# Tuning an antibody against the sulfur carrier ThiS

The target is ThiS from Verrucomicrobiales, a small sulfur carrier protein of thiamine biosynthesis. An antibody Fv sits over a site made of strands, loops and a short helix, where hydrophobic and charged side chains mingle. All structures and binding effects here are computed, not measured.

Target sequence: MQITLNGQPHELAATRSVEQLLQDVGLGGKPVVVELNLEAIFPRDFSTTQVNDGDRVEIVTLAAGG

Starting antibody: VH: EVQLVESGGVLVKPGGSLKLSCAASGFTFSDYQMSWVRQTPEKRLEWVATIKNTGSKKYYTDDVKGRFTVSRDNARNNLFLQMSHLRSEDTGIYYCSRGFLGLLFEFWGRGTTLTVSS VL: DIQMTQSPTSLSVSVGETVTITCRISENVYGYLAWYQQKEGKSPQLLVYAASNLADGVPSRFSGSGSGTQYSLKINSLQSEDFGNYYCQHHYEEPLTFGGGTKVEIK

Predicted complex (target, then binder):
Amino acid sequence: MQITLNGQPHELAATRSVEQLLQDVGLGGKPVVVELNLEAIFPRDFSTTQVNDGDRVEIVTLAAGG
Amino acid sequence: EVQLVESGGVLVKPGGSLKLSCAASGFTFSDYQMSWVRQTPEKRLEWVATIKNTGSKKYYTDDVKGRFTVSRDNARNNLFLQMSHLRSEDTGIYYCSRGFLGLLFEFWGRGTTLTVSS
Amino acid sequence: DIQMTQSPTSLSVSVGETVTITCRISENVYGYLAWYQQKEGKSPQLLVYAASNLADGVPSRFSGSGSGTQYSLKINSLQSEDFGNYYCQHHYEEPLTFGGGTKVEIK
């Protein structure tokens, strides 16, 4: 399946939770802001929120350095 | 420059109703989620309500659900809070805030004071 | 609901001193913690988000740290304009909650 991740096409082998997507892209356990189809997702809900084919995902990392 | 100006706060008796307004300028209002945050006389801060960019989603703290309704007019750059069944515990300064990263309160207005007293 | 306890409740300090404010939280918020400053007679302003990121325009004398259930805000070399109230806020789940506040008074 294919999603848009930070404005770029991104291939996924299967349906993922937001948490699983974060782990797939190396951001597991890091503070982030996630918008799924323009809706901010509370971090507590990352593991129960599914990402489906055609979804638009924006991830803003909150790492030091700006 | 970002400006948020709240209005409508007055003295109201318990059980009463009131609508607060927030006029926004200096930014593209429809690009931002907006929130109401109140400060009690004891200086505690309490999140009240949040409304997404288009008004499609609204979120409320538990003790105002069913009594308060947040709304927005993107054509006129206004945020509103319709309040009913007011209680003395609703007394405080009500701030309009522009969202940051969806979950944070970046810019705050100067506030409008609501007093609920018999 | 996530309970947030700030300490100290108040403190009196001189310009140039280093101040540390602590926020203890009833549950792990995984670094999703913000700090706000409210100067006397003014509205609150965002200082720190995600535990350690400074908001735009915040002086580098402010820093946030912590993990799990305990977070701190540090003010190095406190300036006269830094007095006021400081609040922590988690941004992990609904409802969003604030700590009870810490009043910083200039001695």

Residues are numbered sequentially along each chain, not by an antibody numbering scheme. The starting antibody is the first running best.

## 1. Light N53D

Predicted affinity for the light N53D variant stays about the same. In CDR-L2, asparagine hydrogen-bonds to the backbone of target L62, whereas aspartate only rests against that residue. The bond seems dispensable, but the mutation adds nothing and is dropped.

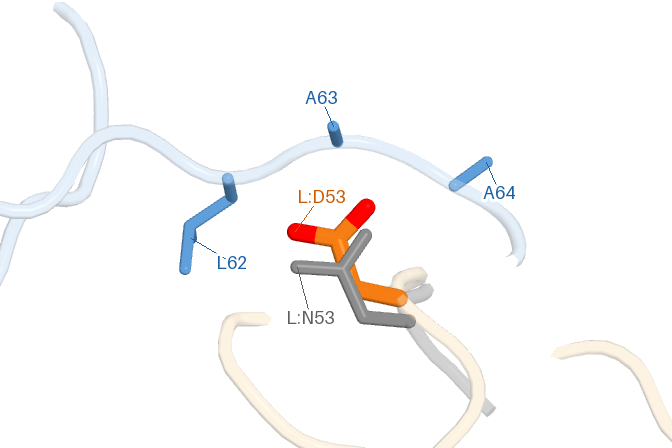
Light N53D near target L62, A63 and A64, with the old side chain gray, the new one orange and the target blue. Here and below, any dashes link polar atoms that lie close in one sampled model; the text goes by what most predictions agree on, which may be fewer bonds.

## 2. Light Y32V + N53F

In simulations, light Y32V + N53F is predicted to bind far less favorably than the running best. Light Y32, in CDR-L1, lies against target P31 and P43 and hydrogen-bonds to the backbone of target V32. Valine lacks both ring and hydroxyl, while phenylalanine cannot make light N53's hydrogen bond. The variant has no reliable pose, and either mutation could be responsible.

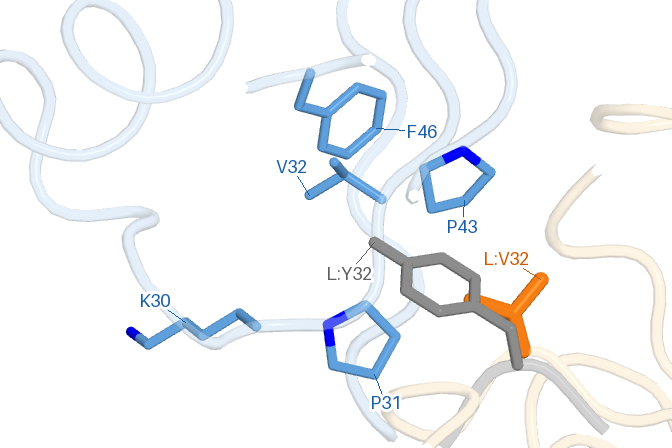
Light Y32V, laid onto the earlier pose, near target P31, V32 and P43.

## 3. Light Y92D

Between the running best and light Y92D, the predicted better binder is the running best, by far. This CDR-L3 tyrosine packs against target P43 and R44, and its backbone hydrogen-bonds to that of R44. Aspartate might seem a natural partner for arginine, but no dependable pose emerges. The lost aromatic surface probably matters more than the added charge.

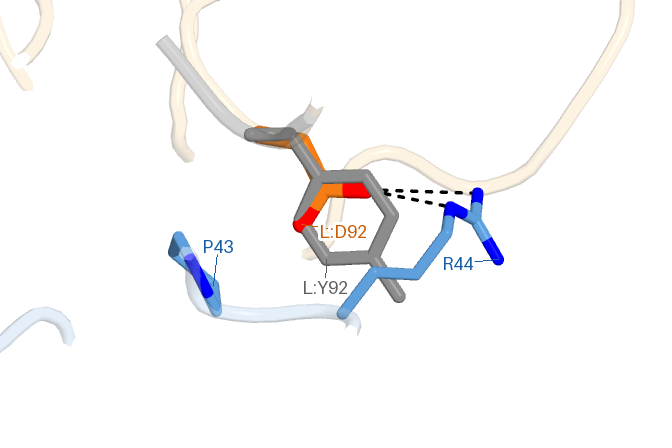
Light Y92D beside target P43 and R44.

## 4. Light Y92F + E93P

Predicted affinity for light Y92F + E93P goes down. Phenylalanine keeps the ring at light 92, but proline removes light E93's salt bridge to target R44 and constrains the neighboring backbone. That could distort CDR-L3, although the pose is uncertain and the two effects cannot be separated.

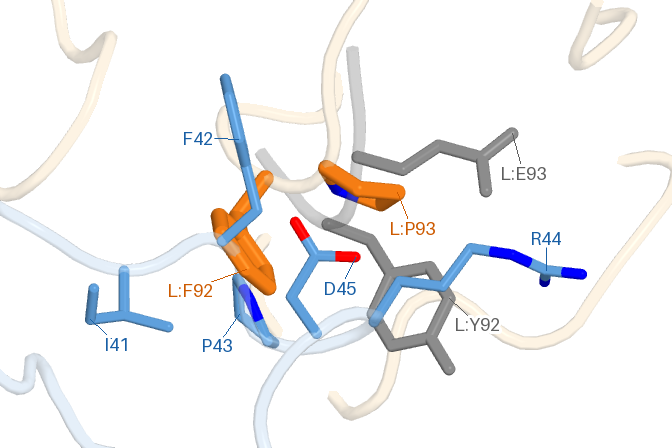
Light Y92F + E93P, laid onto the earlier pose, near target F42, P43 and R44.

## 5. Light E93V

In the modelled complex, light E93V is expected to bind about as favorably as the running best. Valine gives up the salt bridge but still touches target R44. Charge here appears optional, perhaps because light E27 also pairs with that arginine. The running best is unchanged.

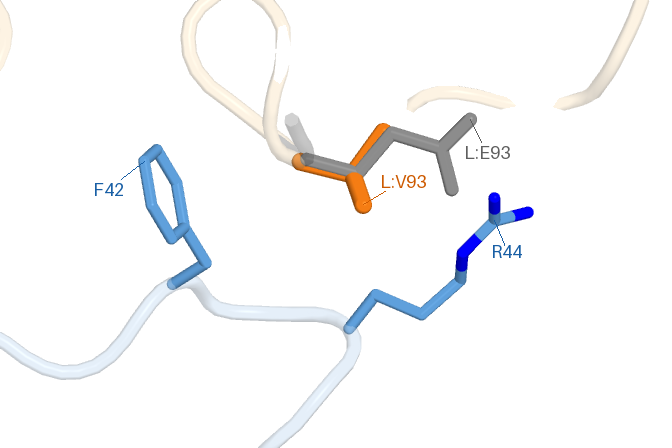
Light E93V near target F42 and R44.

## 6. Heavy N53R + light E94N

Of the running best and heavy N53R + light E94N, the predicted better binder is the variant. Heavy N53, in CDR-H2, has no stable contact, while the longer, positive arginine forms a salt bridge with target E35 and leans on target L38. Light 94 touches target F42 before and after. The new bridge is a plausible cause, but neither mutation is tested alone. Both carry forward.

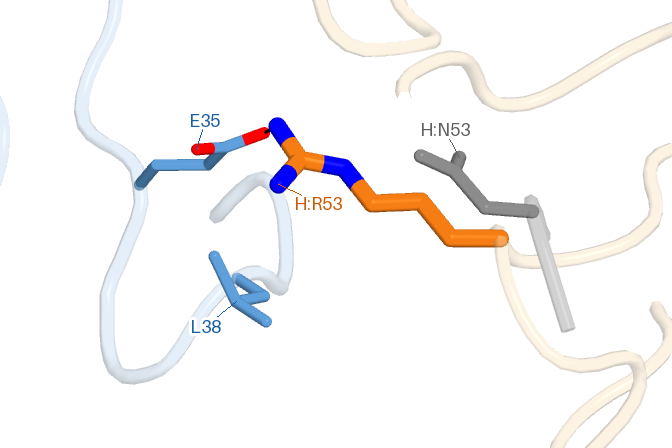
Heavy N53R with target E35 and L38.

## 7. Light Y92F + L96G

Predicted affinity for light Y92F + L96G falls sharply. Light L96, in CDR-L3, packs against target F42, and glycine removes that side chain while making the loop more flexible. Light 92 loses only its hydroxyl. A gap beside target F42 could explain the drop, but the pose is unreliable and Y92F may contribute.

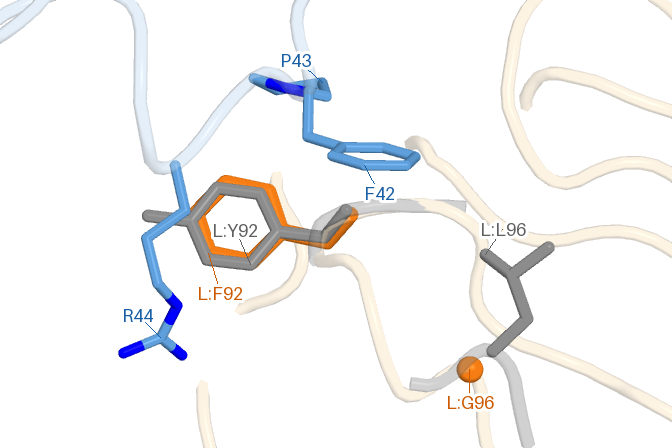
Light Y92F + L96G near target F42, P43 and R44.

## 8. Light Y32W + N53F

In simulations, light Y32W + N53F is predicted to bind much less favorably than the running best. Tryptophan still covers target P31 and P43 and also packs against target V32, but loses the hydrogen bond to its backbone. Light 53 only grazes the target with either side chain. A larger ring may be no substitute for tyrosine's hydroxyl, though N53F could share the blame.

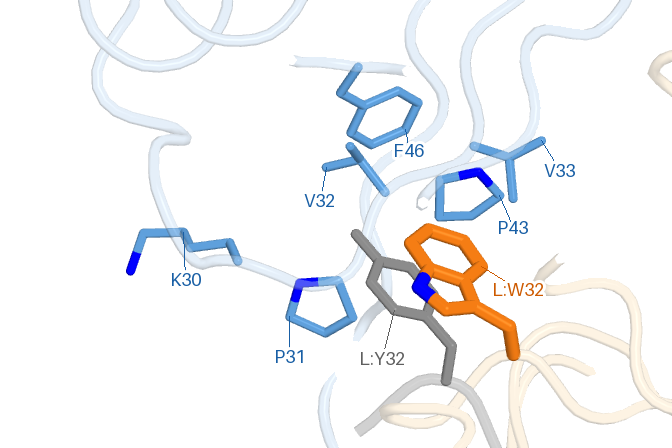
Light Y32W among target P31, V32 and P43.

## 9. Heavy L103F

Between the running best and heavy L103F, the predicted better binder is the variant, by a wide margin. In CDR-H3, leucine touches target F42 and P43, while phenylalanine lies against target A40 and F42. Its broad ring probably fills this hydrophobic patch more fully. The variant becomes the running best.

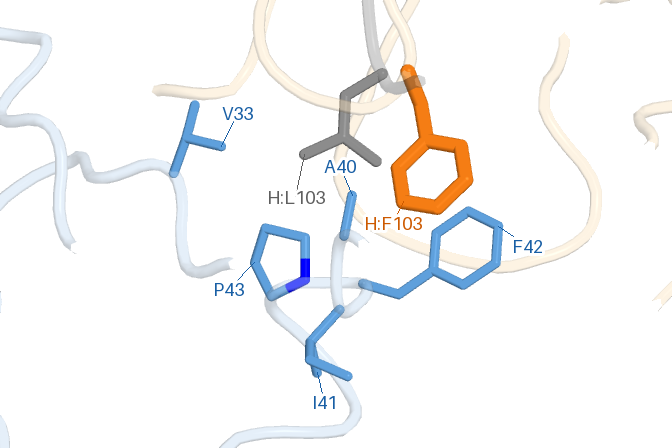
Heavy L103F near target A40, F42 and P43.

## 10. Heavy K52L + light E93A

Predicted affinity for heavy K52L + light E93A goes up. In CDR-H2, leucine keeps lysine's packing on target E39 but loses its hydrogen bond to the backbone of target A40. Alanine still touches target R44, without the salt bridge. Elsewhere, heavy K57 gains a salt bridge with target E39, and heavy R53 loses a hydrogen bond to the backbone of target L38.

Removing one lysine may free its neighbor to pair with the glutamate, but the contacts do not settle which mutation helps. Both carry forward.

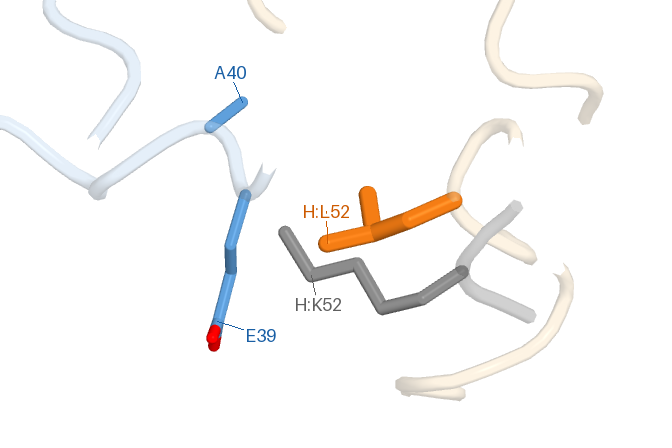
Heavy K52L beside target E39 and A40.

## 11. Light Y92V

In the modelled complex, light Y92V is predicted to bind less favorably than the running best. Valine preserves the backbone hydrogen bond with target R44 and the contact with target P43, but no longer packs against the arginine. This suggests that a large side chain contributes something the backbone cannot.

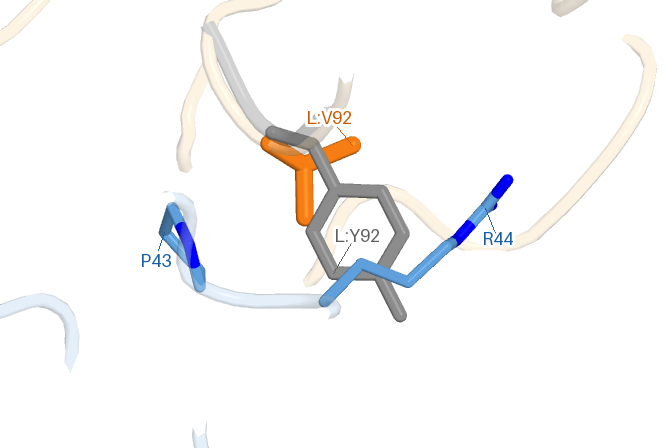
Light Y92V beside target P43 and R44.

## 12. Light Y32A

Of the running best and light Y32A, the predicted better binder is the running best. The tyrosine now hydrogen-bonds to the backbones of target K30 and V32 and packs against target P31, P43 and L62. Alanine holds none of these contacts. Heavy K57's salt bridge and light N53's hydrogen bond to the backbone of target A64 also disappear, so the tyrosine may steady the wider interface.

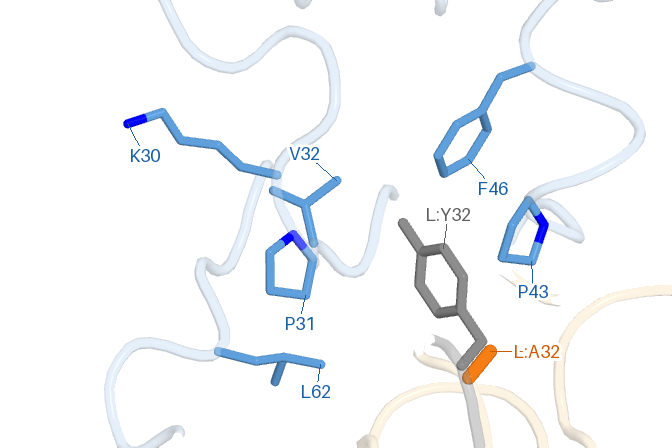
Light Y32A near target K30, P31, V32, P43 and L62.

## 13. Heavy T54S + F100H

Predicted affinity for heavy T54S + F100H is essentially unchanged. Neither threonine nor serine at heavy 54, in CDR-H2, holds a lasting contact. In CDR-H3, heavy F100 has none either, and histidine only brushes target V33. Light A50 gains contact with target P31, to no evident benefit. Both positions seem peripheral, and the running best stays.

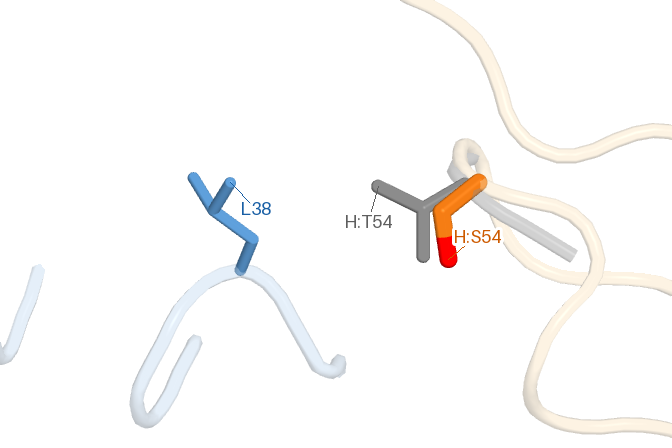
Heavy T54S near target L38.

## 14. Heavy F103L + light Y32L

In simulations, heavy F103L + light Y32L is expected to bind far less favorably than the running best. Heavy 103 keeps target F42 but loses target A40. Leucine at light 32 still touches target P31 and P43 but loses target L62 and the hydrogen bonds, and light N53's bond to target A64 goes too. Undoing the favorable L103F probably costs much by itself, so the share due to Y32L is unclear.

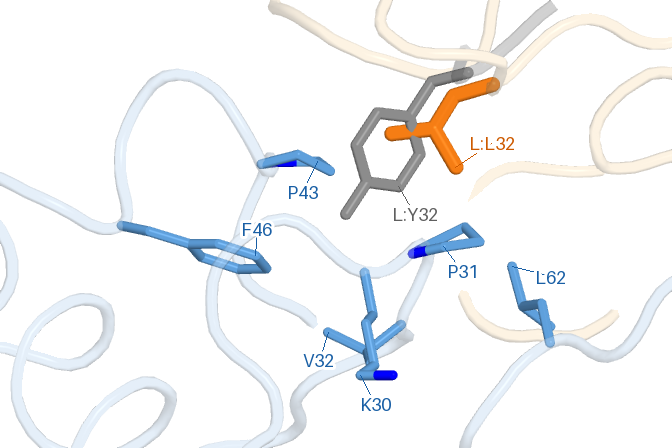
Light Y32L near target K30, P31, V32, P43 and L62.

## 15. Light Y32A + L96Y

Between the running best and light Y32A + L96Y, the running best is predicted to bind far better. Alanine again strips away light Y32's ring and hydroxyl. The drop is larger than with Y32A alone, hinting that tyrosine at light 96 crowds the space beside target F42. With no trustworthy pose, that remains tentative.

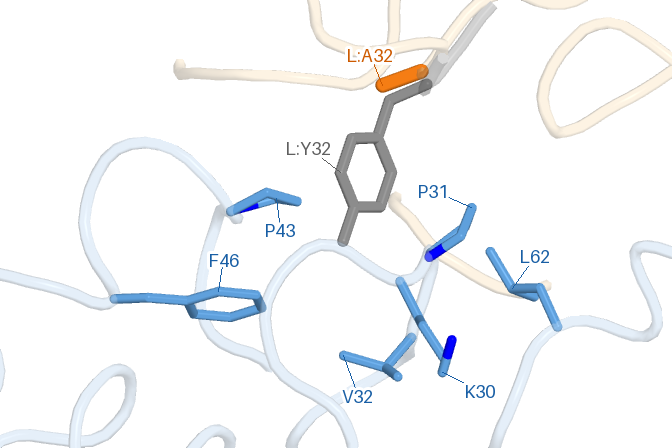
Light Y32A, laid onto the earlier pose, near target P31, V32 and P43.

## The final design

The best design is variant 10, carrying heavy K52L + N53R + L103F and light E93A + E94N. It is predicted to bind far better than the starting antibody, with a confidently modelled interface.

Final antibody: VH: EVQLVESGGVLVKPGGSLKLSCAASGFTFSDYQMSWVRQTPEKRLEWVATILRTGSKKYYTDDVKGRFTVSRDNARNNLFLQMSHLRSEDTGIYYCSRGFLGFLFEFWGRGTTLTVSS VL: DIQMTQSPTSLSVSVGETVTITCRISENVYGYLAWYQQKEGKSPQLLVYAASNLADGVPSRFSGSGSGTQYSLKINSLQSEDFGNYYCQHHYANPLTFGGGTKVEIK

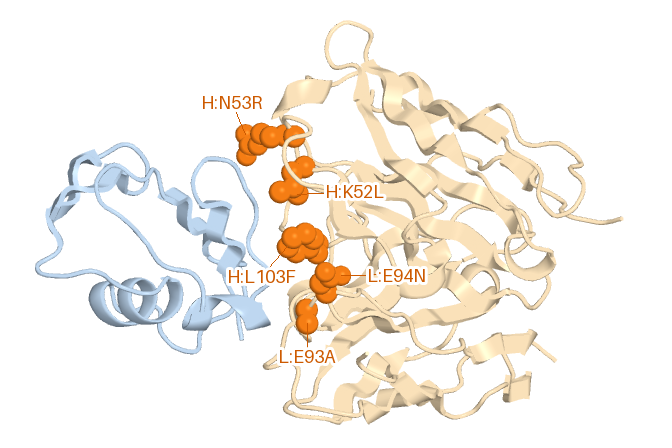
The final complex, with the target pale blue, the antibody pale orange and the mutated side chains as orange spheres.

## What ThiS wants from a binder

The predictions favor aromatic rings over the target's hydrophobic center. Phenylalanine at heavy 103, against target A40 and F42, gives the clearest gain. Tyrosine at light 32 covers target P31 and P43 while bonding to nearby backbone, and tyrosine at light 92 packs against target P43 and R44. Leucine looks suitable at light 96, though it is only ever changed alongside another position.

At the acidic edge, the favored arrangement places heavy R53 by target E35, with heavy K57 and a neutral heavy L52 by target E39. This evidence comes from paired mutations. Light 93 needs no negative charge and accepts alanine or valine, while heavy 54 and 100 tolerate the changes tried.

The predictions argue against shrinking the three key aromatics or trading light Y92 for an acid. Proline at light 93, phenylalanine at light 53, tryptophan at light 32, and glycine or tyrosine at light 96 also warrant caution, since each appears only in unfavorable combinations.